Biochemist: This site on a bacterial OsmC-like protein sets a hydrophobic patch among lysines and arginines, so a binder faces both oily surface and positive charge.

The target is: MTRITAKLDSGMAVEITNGRHHWSADEPLAFGGTDTGPSPYELLLGSLAACTCVTLSWYCQHKKLPLHSITTSYEFARVHADDCKDCDSADKGFIEKIKSDIHIEGDFDDAQKKRLAQIVGRCPVHKTLARGVELVDNTSFVKP

Our starting 63-residue minibinder is: GVNMTEEEKELAEDQIDMMIFVLKNLDPERAEAMSKSYIEDFENEEIKEMMYEVLEELKKEKQ

Here is the predicted structure of the unmutated complex.
């Protein structure tokens, strides 16, 4: 089971763990943070990037394809619903998109390139973000 | 017995590989849910039925 816990004692710096690994989030100085870690949305983009890289690497090992390296970049963008031909949304305002540039280095033939490009969109995190998830919150309050 | 276009054959191969991947790398409940999502990318119901049989065989290999 995937489980993450997080703790904030003060400010905007957040310590995060899965019980085996430790990392952090924060905000830039301009936004009232201390810039000691990535922002929450940067962690979201990072999880997608990592999933894409791991999926491609696994696929190439599985198919014995000559992968050398993968370099990616991801960004959030806003587009108007009227300008988004690939969006399947009833929303008539602005839509948030994640845009990616994914560079796969290796000596691939054209069929292999086509398959790798298709695999990019199939990583589990990509599919989870595209479908959305139900969010269920349980809130409690304790005295210091 | 299922007649498949070349595009459907390529998609089936990719989705089987993704099911293998998630069964190895996700906890069982999430791996099954994600596998079903890969299967539902097909429009053809006969292909979906075949892919669900493949999923059950892959799950047996993990036991």
């Amino acid at each position: 089971m995937t489980r993450i816990t997080a703790k904030l004692d003060s400010g905007m710096a957040v310590e995060i763990t899965n019980g085996r690994h430790h990392w952090s989030a924060d905000e830039p100085l301009a936004f009232g943070g201390t810039d000691t870690g990535p922002s929450p949305y940067e962690l979201l983009l990072g999880s997608l990037a990592a999933c894409t890289c791991v999926t491609l690497s696994w696929y190439c090992q599985h198919k014995k394809l000559p992968l050398h390296s993968i370099t990616t970049s991801y960004e959030f963008a806003r587009v108007h619903a009227d300008d988004c031909k690939d969006c399947d949304s009833a929303d008539k305002g602005f839509i948030e998109k994640i845009k990616s540039d994914i560079h796969i280095e290796g000596d691939f033939d054209d069929a292999q390139k086509k398959r790798l490009a298709q695999i990019v969109g199939r990583c589990p995190v990509h599919k989870t973000l595209a479908r959305g998830v139900e969010l269920v919150d349980n809130t409690s309050f304790v005295k210091p | 017995g299922v007649n498949m276009t070349e595009e459907e054959k390529e998609l089936a191969e990719d989705q089987i590989d993704m099911m293998i991947f998630v069964l190895k790398n996700l906890d069982p409940e999430r791996a099954e849910a994600m596998s079903k999502s890969y299967i539902e990318d097909f429009e053809n119901e006969e292909i979906k039925e075949m892919m669900y049989e493949v999923l059950e065989e892959l799950k047996k290999e993990k036991q």

Structural biologist: All structures and outcomes here are computed; no binder has been made or measured. Each variant edits the baseline, the best binder so far, and replaces it only by ranking better.

Biochemist: What about leucine in place of Met34, glycine in place of Ser35 and aspartate in place of Ser37, in helix 2?

Structural biologist: That ranks worse. Met34 originally rests against target Pro124 and Lys127, while Ser37 hydrogen-bonds to target Arg131. Glycine may loosen the helix, but the variant cannot be placed reliably.

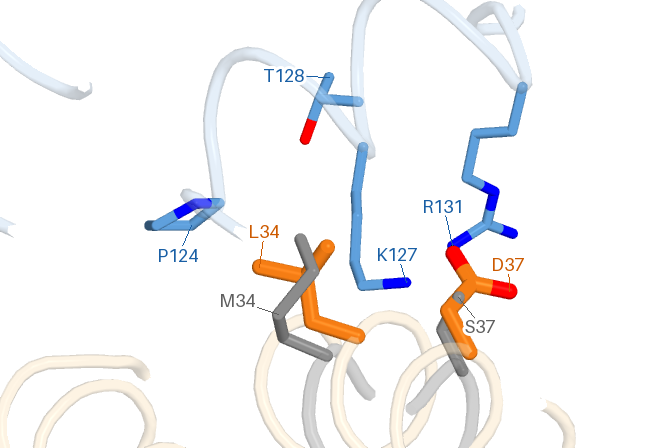
Leucine and aspartate in place of Met34 and Ser37 near target Pro124 and Arg131, with old side chains gray, new ones orange and target residues blue. Each close-up shows one of several predicted models, with close polar atoms joined by dashes; only those that persist from model to model count as bonds in the text.

Biochemist: In helix 1, arginine in place of Glu13 and leucine in place of Asp17?

Structural biologist: Predicted affinity is far lower. The new pose is uncertain, but removing the acids that pair with target Arg115 and Lys63 probably hurts.

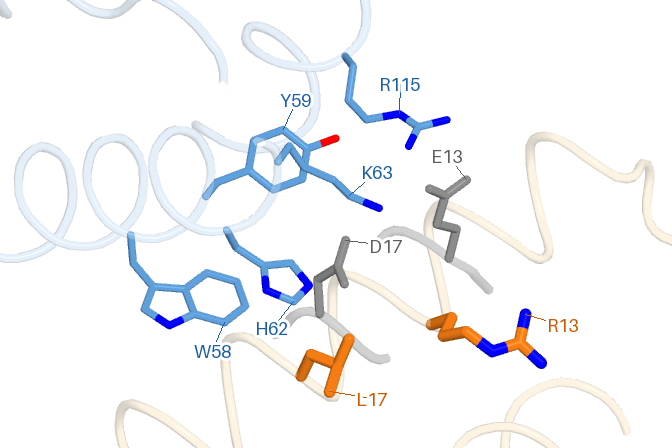
Arginine and leucine in place of Glu13 and Asp17, with target His62, Lys63 and Arg115.

Biochemist: Glutamate in place of Asp17 and leucine in place of Phe21?

Structural biologist: It scores below the baseline, with no dependable pose. Phe21 covers target Val54, Thr55, Trp58 and Pro124. Leucine may underfill that patch, or glutamate may overreach target His62 and Lys63.

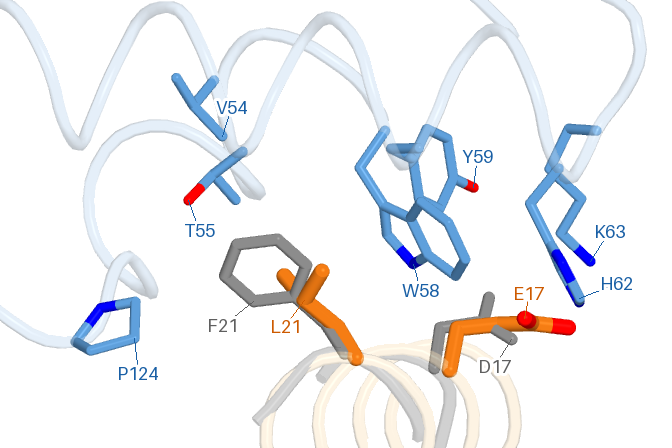
Glutamate and leucine in place of Asp17 and Phe21, with target Trp58 and His62.

Biochemist: Lysine in place of Leu11 and glutamine in place of Arg30?

Structural biologist: This is predicted to bind better, so both stay. Gln30 hydrogen-bonds to target Thr2, and binder Asp27 gains hydrogen bonds to the target's N-terminal backbone, plausibly securing that edge. Position 11 still only grazes target Arg122.

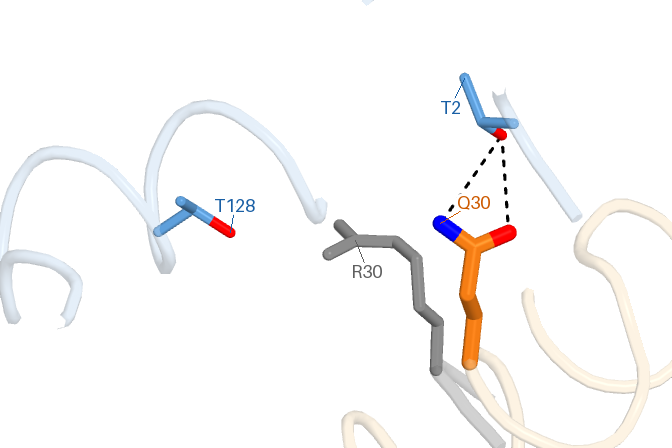
Glutamine in place of Arg30, with target Thr2 and Thr128.

Biochemist: Serine in place of Glu10, and arginine in place of both Lys11 and Asn25?

Structural biologist: The modelled interaction gets weaker. Position 10 trades a salt bridge with target Lys114 for a hydrogen bond to target Arg115, and Arg11 approaches target Arg122, suggesting repulsion.

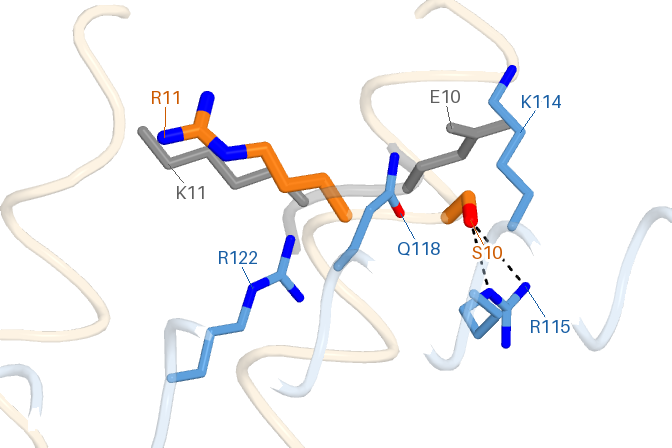
Serine and arginine in place of Glu10 and Lys11, with target Lys114, Arg115 and Arg122.

Biochemist: Asparagine in place of Gln15, tyrosine in place of Phe21 and serine in place of Asp41?

Structural biologist: It ranks far worse, and its placement is unclear. Tyrosine's hydroxyl may suit the hydrophobic patch poorly, and serine cannot reproduce Asp41's salt bridge with target Lys127.

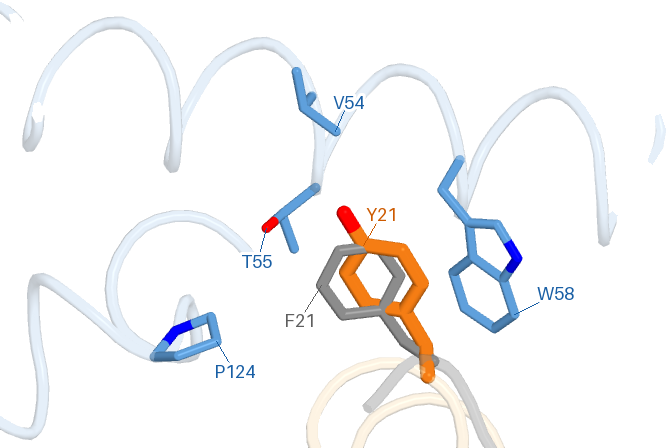
Tyrosine in place of Phe21, with target Val54, Trp58 and Pro124.

Biochemist: Isoleucine in place of Glu10, phenylalanine in place of Asn25 and aspartate in place of Ser37?

Structural biologist: Predicted affinity is higher, and all three carry forward. Ile10 lies against target Arg115, Phe25 meets target Trp58, which asparagine hardly reached, and Asp37 turns the hydrogen bond with target Arg131 into a salt bridge. Together these apparently outweigh lost salt bridges to target Lys114 and Arg122.

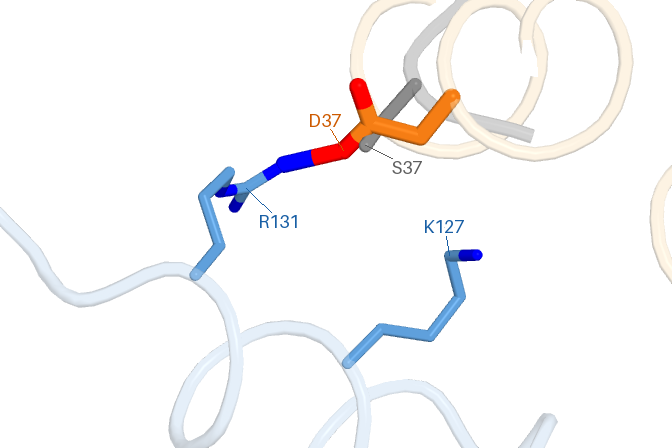
Aspartate in place of Ser37, with target Lys127 and Arg131.

Biochemist: Methionine in place of Phe21 and phenylalanine in place of Val22?

Structural biologist: That scores far below the baseline. Met21 loses target Val54 and Pro124, while Phe22 reaches only the proline that valine already touched. A neighboring ring seems no substitute.

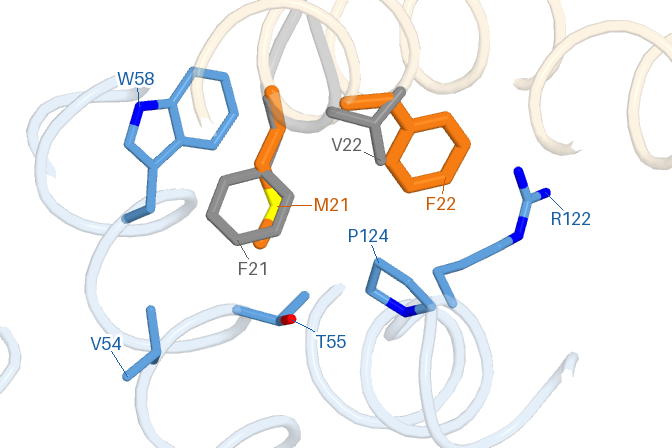
Methionine and phenylalanine in place of Phe21 and Val22, with target Val54, Trp58 and Pro124.

Biochemist: Serine in place of Gln30, arginine in place of Met34 and tryptophan in place of Asp37?

Structural biologist: It is predicted to bind worse. Arg34 hydrogen-bonds to target Thr128 and Trp37 adds packing, but the salt bridge to target Arg131 disappears. A more positive helix probably suits this basic edge less.

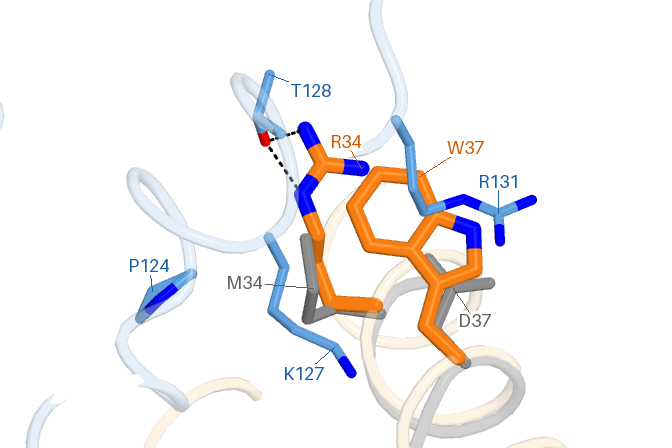
Arginine and tryptophan in place of Met34 and Asp37, with target Thr128 and Arg131.

Biochemist: Alanine in place of Ile10, arginine in place of Phe25 and leucine in place of Met34?

Structural biologist: The modelled interaction gets much weaker. These positions give up packing against target Arg115, Trp58 and Lys127 respectively, so reduced nonpolar contact is a likely cause.

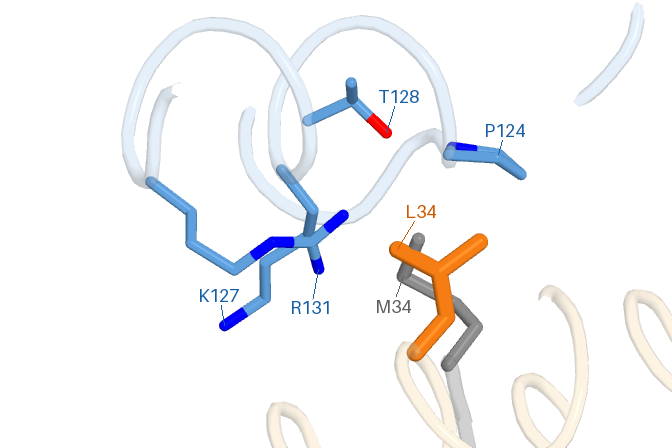
Leucine in place of Met34, with target Pro124 and Lys127.

Biochemist: Glutamate in place of Asp17, aspartate in place of Phe21 and leucine in place of Asp37?

Structural biologist: This ranks far worse, without a trustworthy pose. Burying an acid in the hydrophobic patch should be costly, and leucine cannot pair with target Arg131's charge.

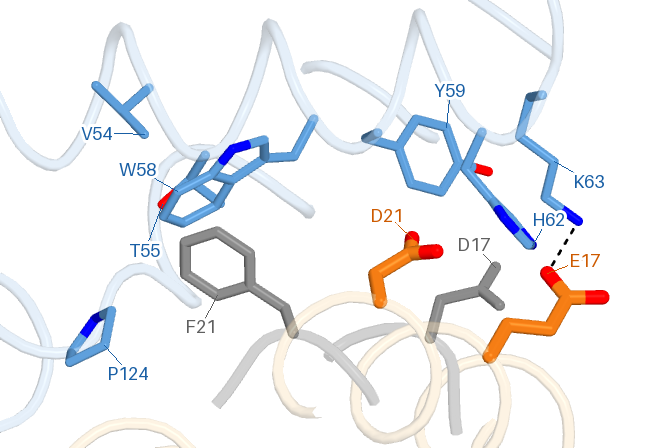
Glutamate and aspartate in place of Asp17 and Phe21, with target Trp58 and Lys63.

Biochemist: Leucine in place of Phe25 and aspartate in place of Tyr38?

Structural biologist: Predicted affinity is much lower. Leu25 touches target Pro124 instead of Trp58. Asp38 forms salt bridges with target Arg122 and Lys127, but tyrosine's packing and backbone hydrogen bond vanish, as does binder Asp41's salt bridge. The new charge pairs apparently cannot compensate.

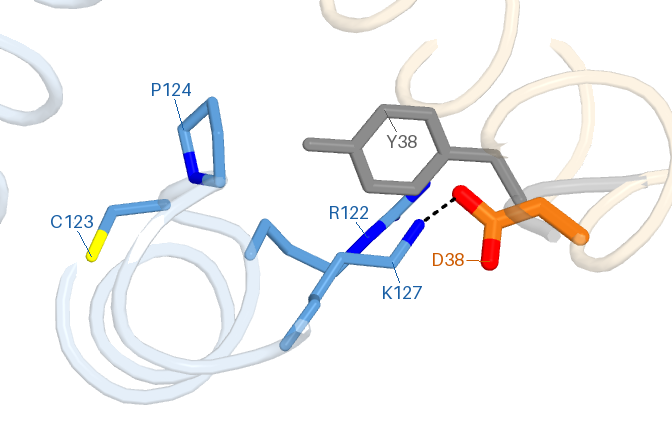
Aspartate in place of Tyr38, with target Arg122 and Lys127.

Biochemist: Isoleucine in place of Met18 and asparagine in place of Ile20?

Structural biologist: It scores far below the baseline, with its geometry unresolved. Met18 nestles against target Thr55, Ile119 and Arg122, and Ile20 against target Trp58. Branching may fit the former spot badly, and polarity the latter.

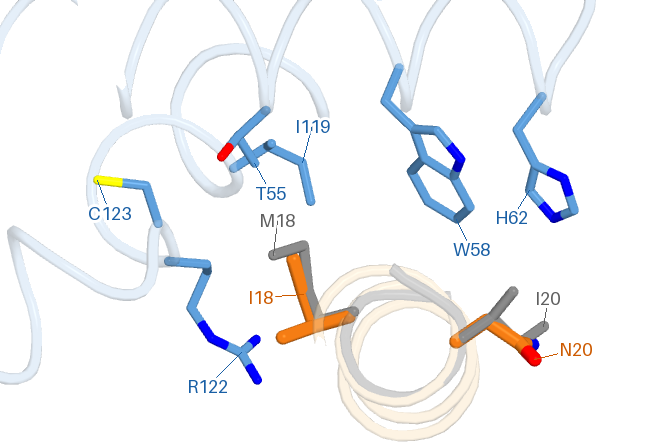
Isoleucine and asparagine in place of Met18 and Ile20, with target Trp58 and Ile119.

Biochemist: Leucine in place of Ile10, alanine in place of Gln15 and methionine in place of Phe25?

Structural biologist: That is predicted to bind far worse. Alanine drops the hydrogen bond to target Arg122, Leu10 only brushes target Arg115, and Met25 leaves target Trp58. Any of these could contribute.

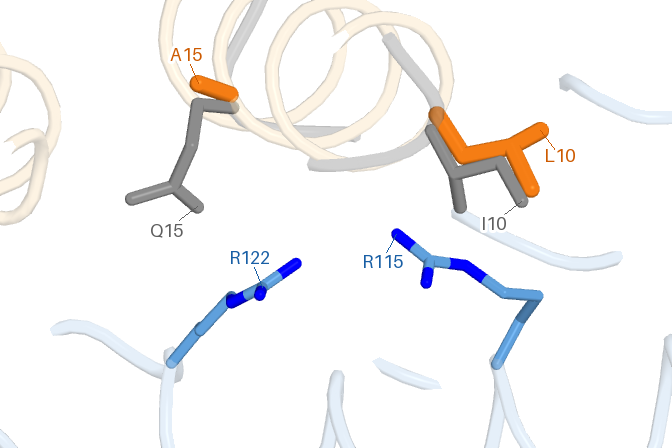
Leucine and alanine in place of Ile10 and Gln15, with target Arg115 and Arg122.

Biochemist: Tyrosine in place of the loop's Asp27, glutamine in place of Met34 and aspartate in place of Tyr38?

Structural biologist: The modelled interaction gets far weaker, although Tyr27 and Gln34 hydrogen-bond to the target backbone. Asp38 again swaps aromatic packing for salt bridges while binder Asp41 loses its own. That recurrence implicates losing Tyr38, though no variant isolates it.

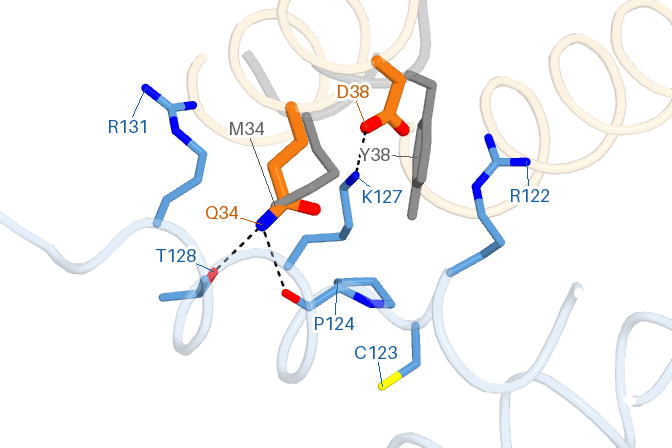
Glutamine and aspartate in place of Met34 and Tyr38, with target Arg122, Pro124 and Lys127.

Biochemist: Aspartate in place of Lys11, tyrosine in place of Glu13 and arginine in place of Lys24?

Structural biologist: It ranks far worse and cannot be positioned confidently. Both lysines hardly meet the target, so losing Glu13's salt bridges to target Lys63 and Arg115 is the likeliest explanation.

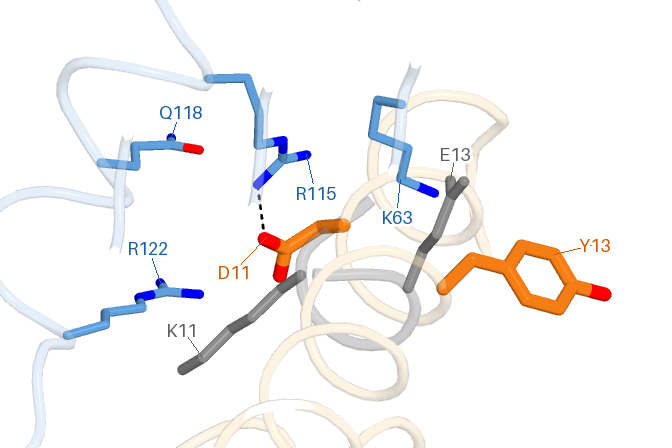
Aspartate and tyrosine in place of Lys11 and Glu13, with target Lys63, Arg115 and Arg122.

Biochemist: Glutamate in place of both Lys9 and Asp37, and asparagine in place of Gln15?

Structural biologist: This scores above the baseline, and the edits stay. Glu37 keeps the salt bridge to target Arg131 and adds packing against it, while Asn15 preserves glutamine's contacts with target Arg122. Glu9 has no lasting contact but may complement the site's charge.

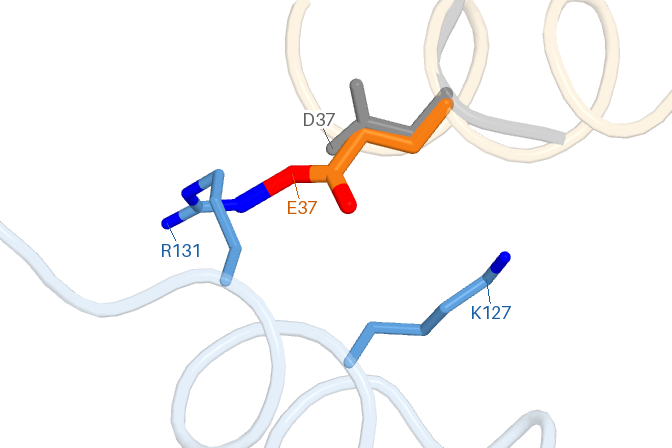
Glutamate in place of Asp37, with target Lys127 and Arg131.

Biochemist: Which design is best overall?

Structural biologist: That variant, which ranks far better than the start, with a moderately confident predicted interface.

Its sequence is: GVNMTEEEEIKAEDNIDMMIFVLKFLDPEQAEAMSKEYIEDFENEEIKEMMYEVLEELKKEKQ

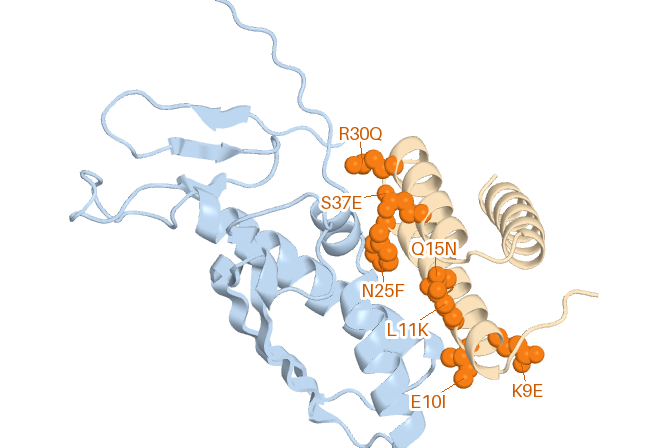
The final complex, target pale blue and binder pale orange, with side chains that differ from the start as orange spheres.

Biochemist: So what does this target want?

Structural biologist: Since edits come in groups, individual roles are inferred. The predictions favor a nonpolar center on the binder: aromatic Phe21 and Phe25, with Met18, Ile20, Val22 and Met34, over the patch around target Trp58 and Pro124. They also favor Ile10 against target Arg115, and both Tyr38 and an amide at position 15 against target Arg122.

Around that center, they favor binder acids at 13, 14, 17, 37 and 41, facing target Lys63, Arg115, Lys127 and Arg131, plus polar contacts to the target's N-terminus. They disfavor removing those acids, putting polar side chains in the center, and trading aromatic rings away, even for new salt bridges.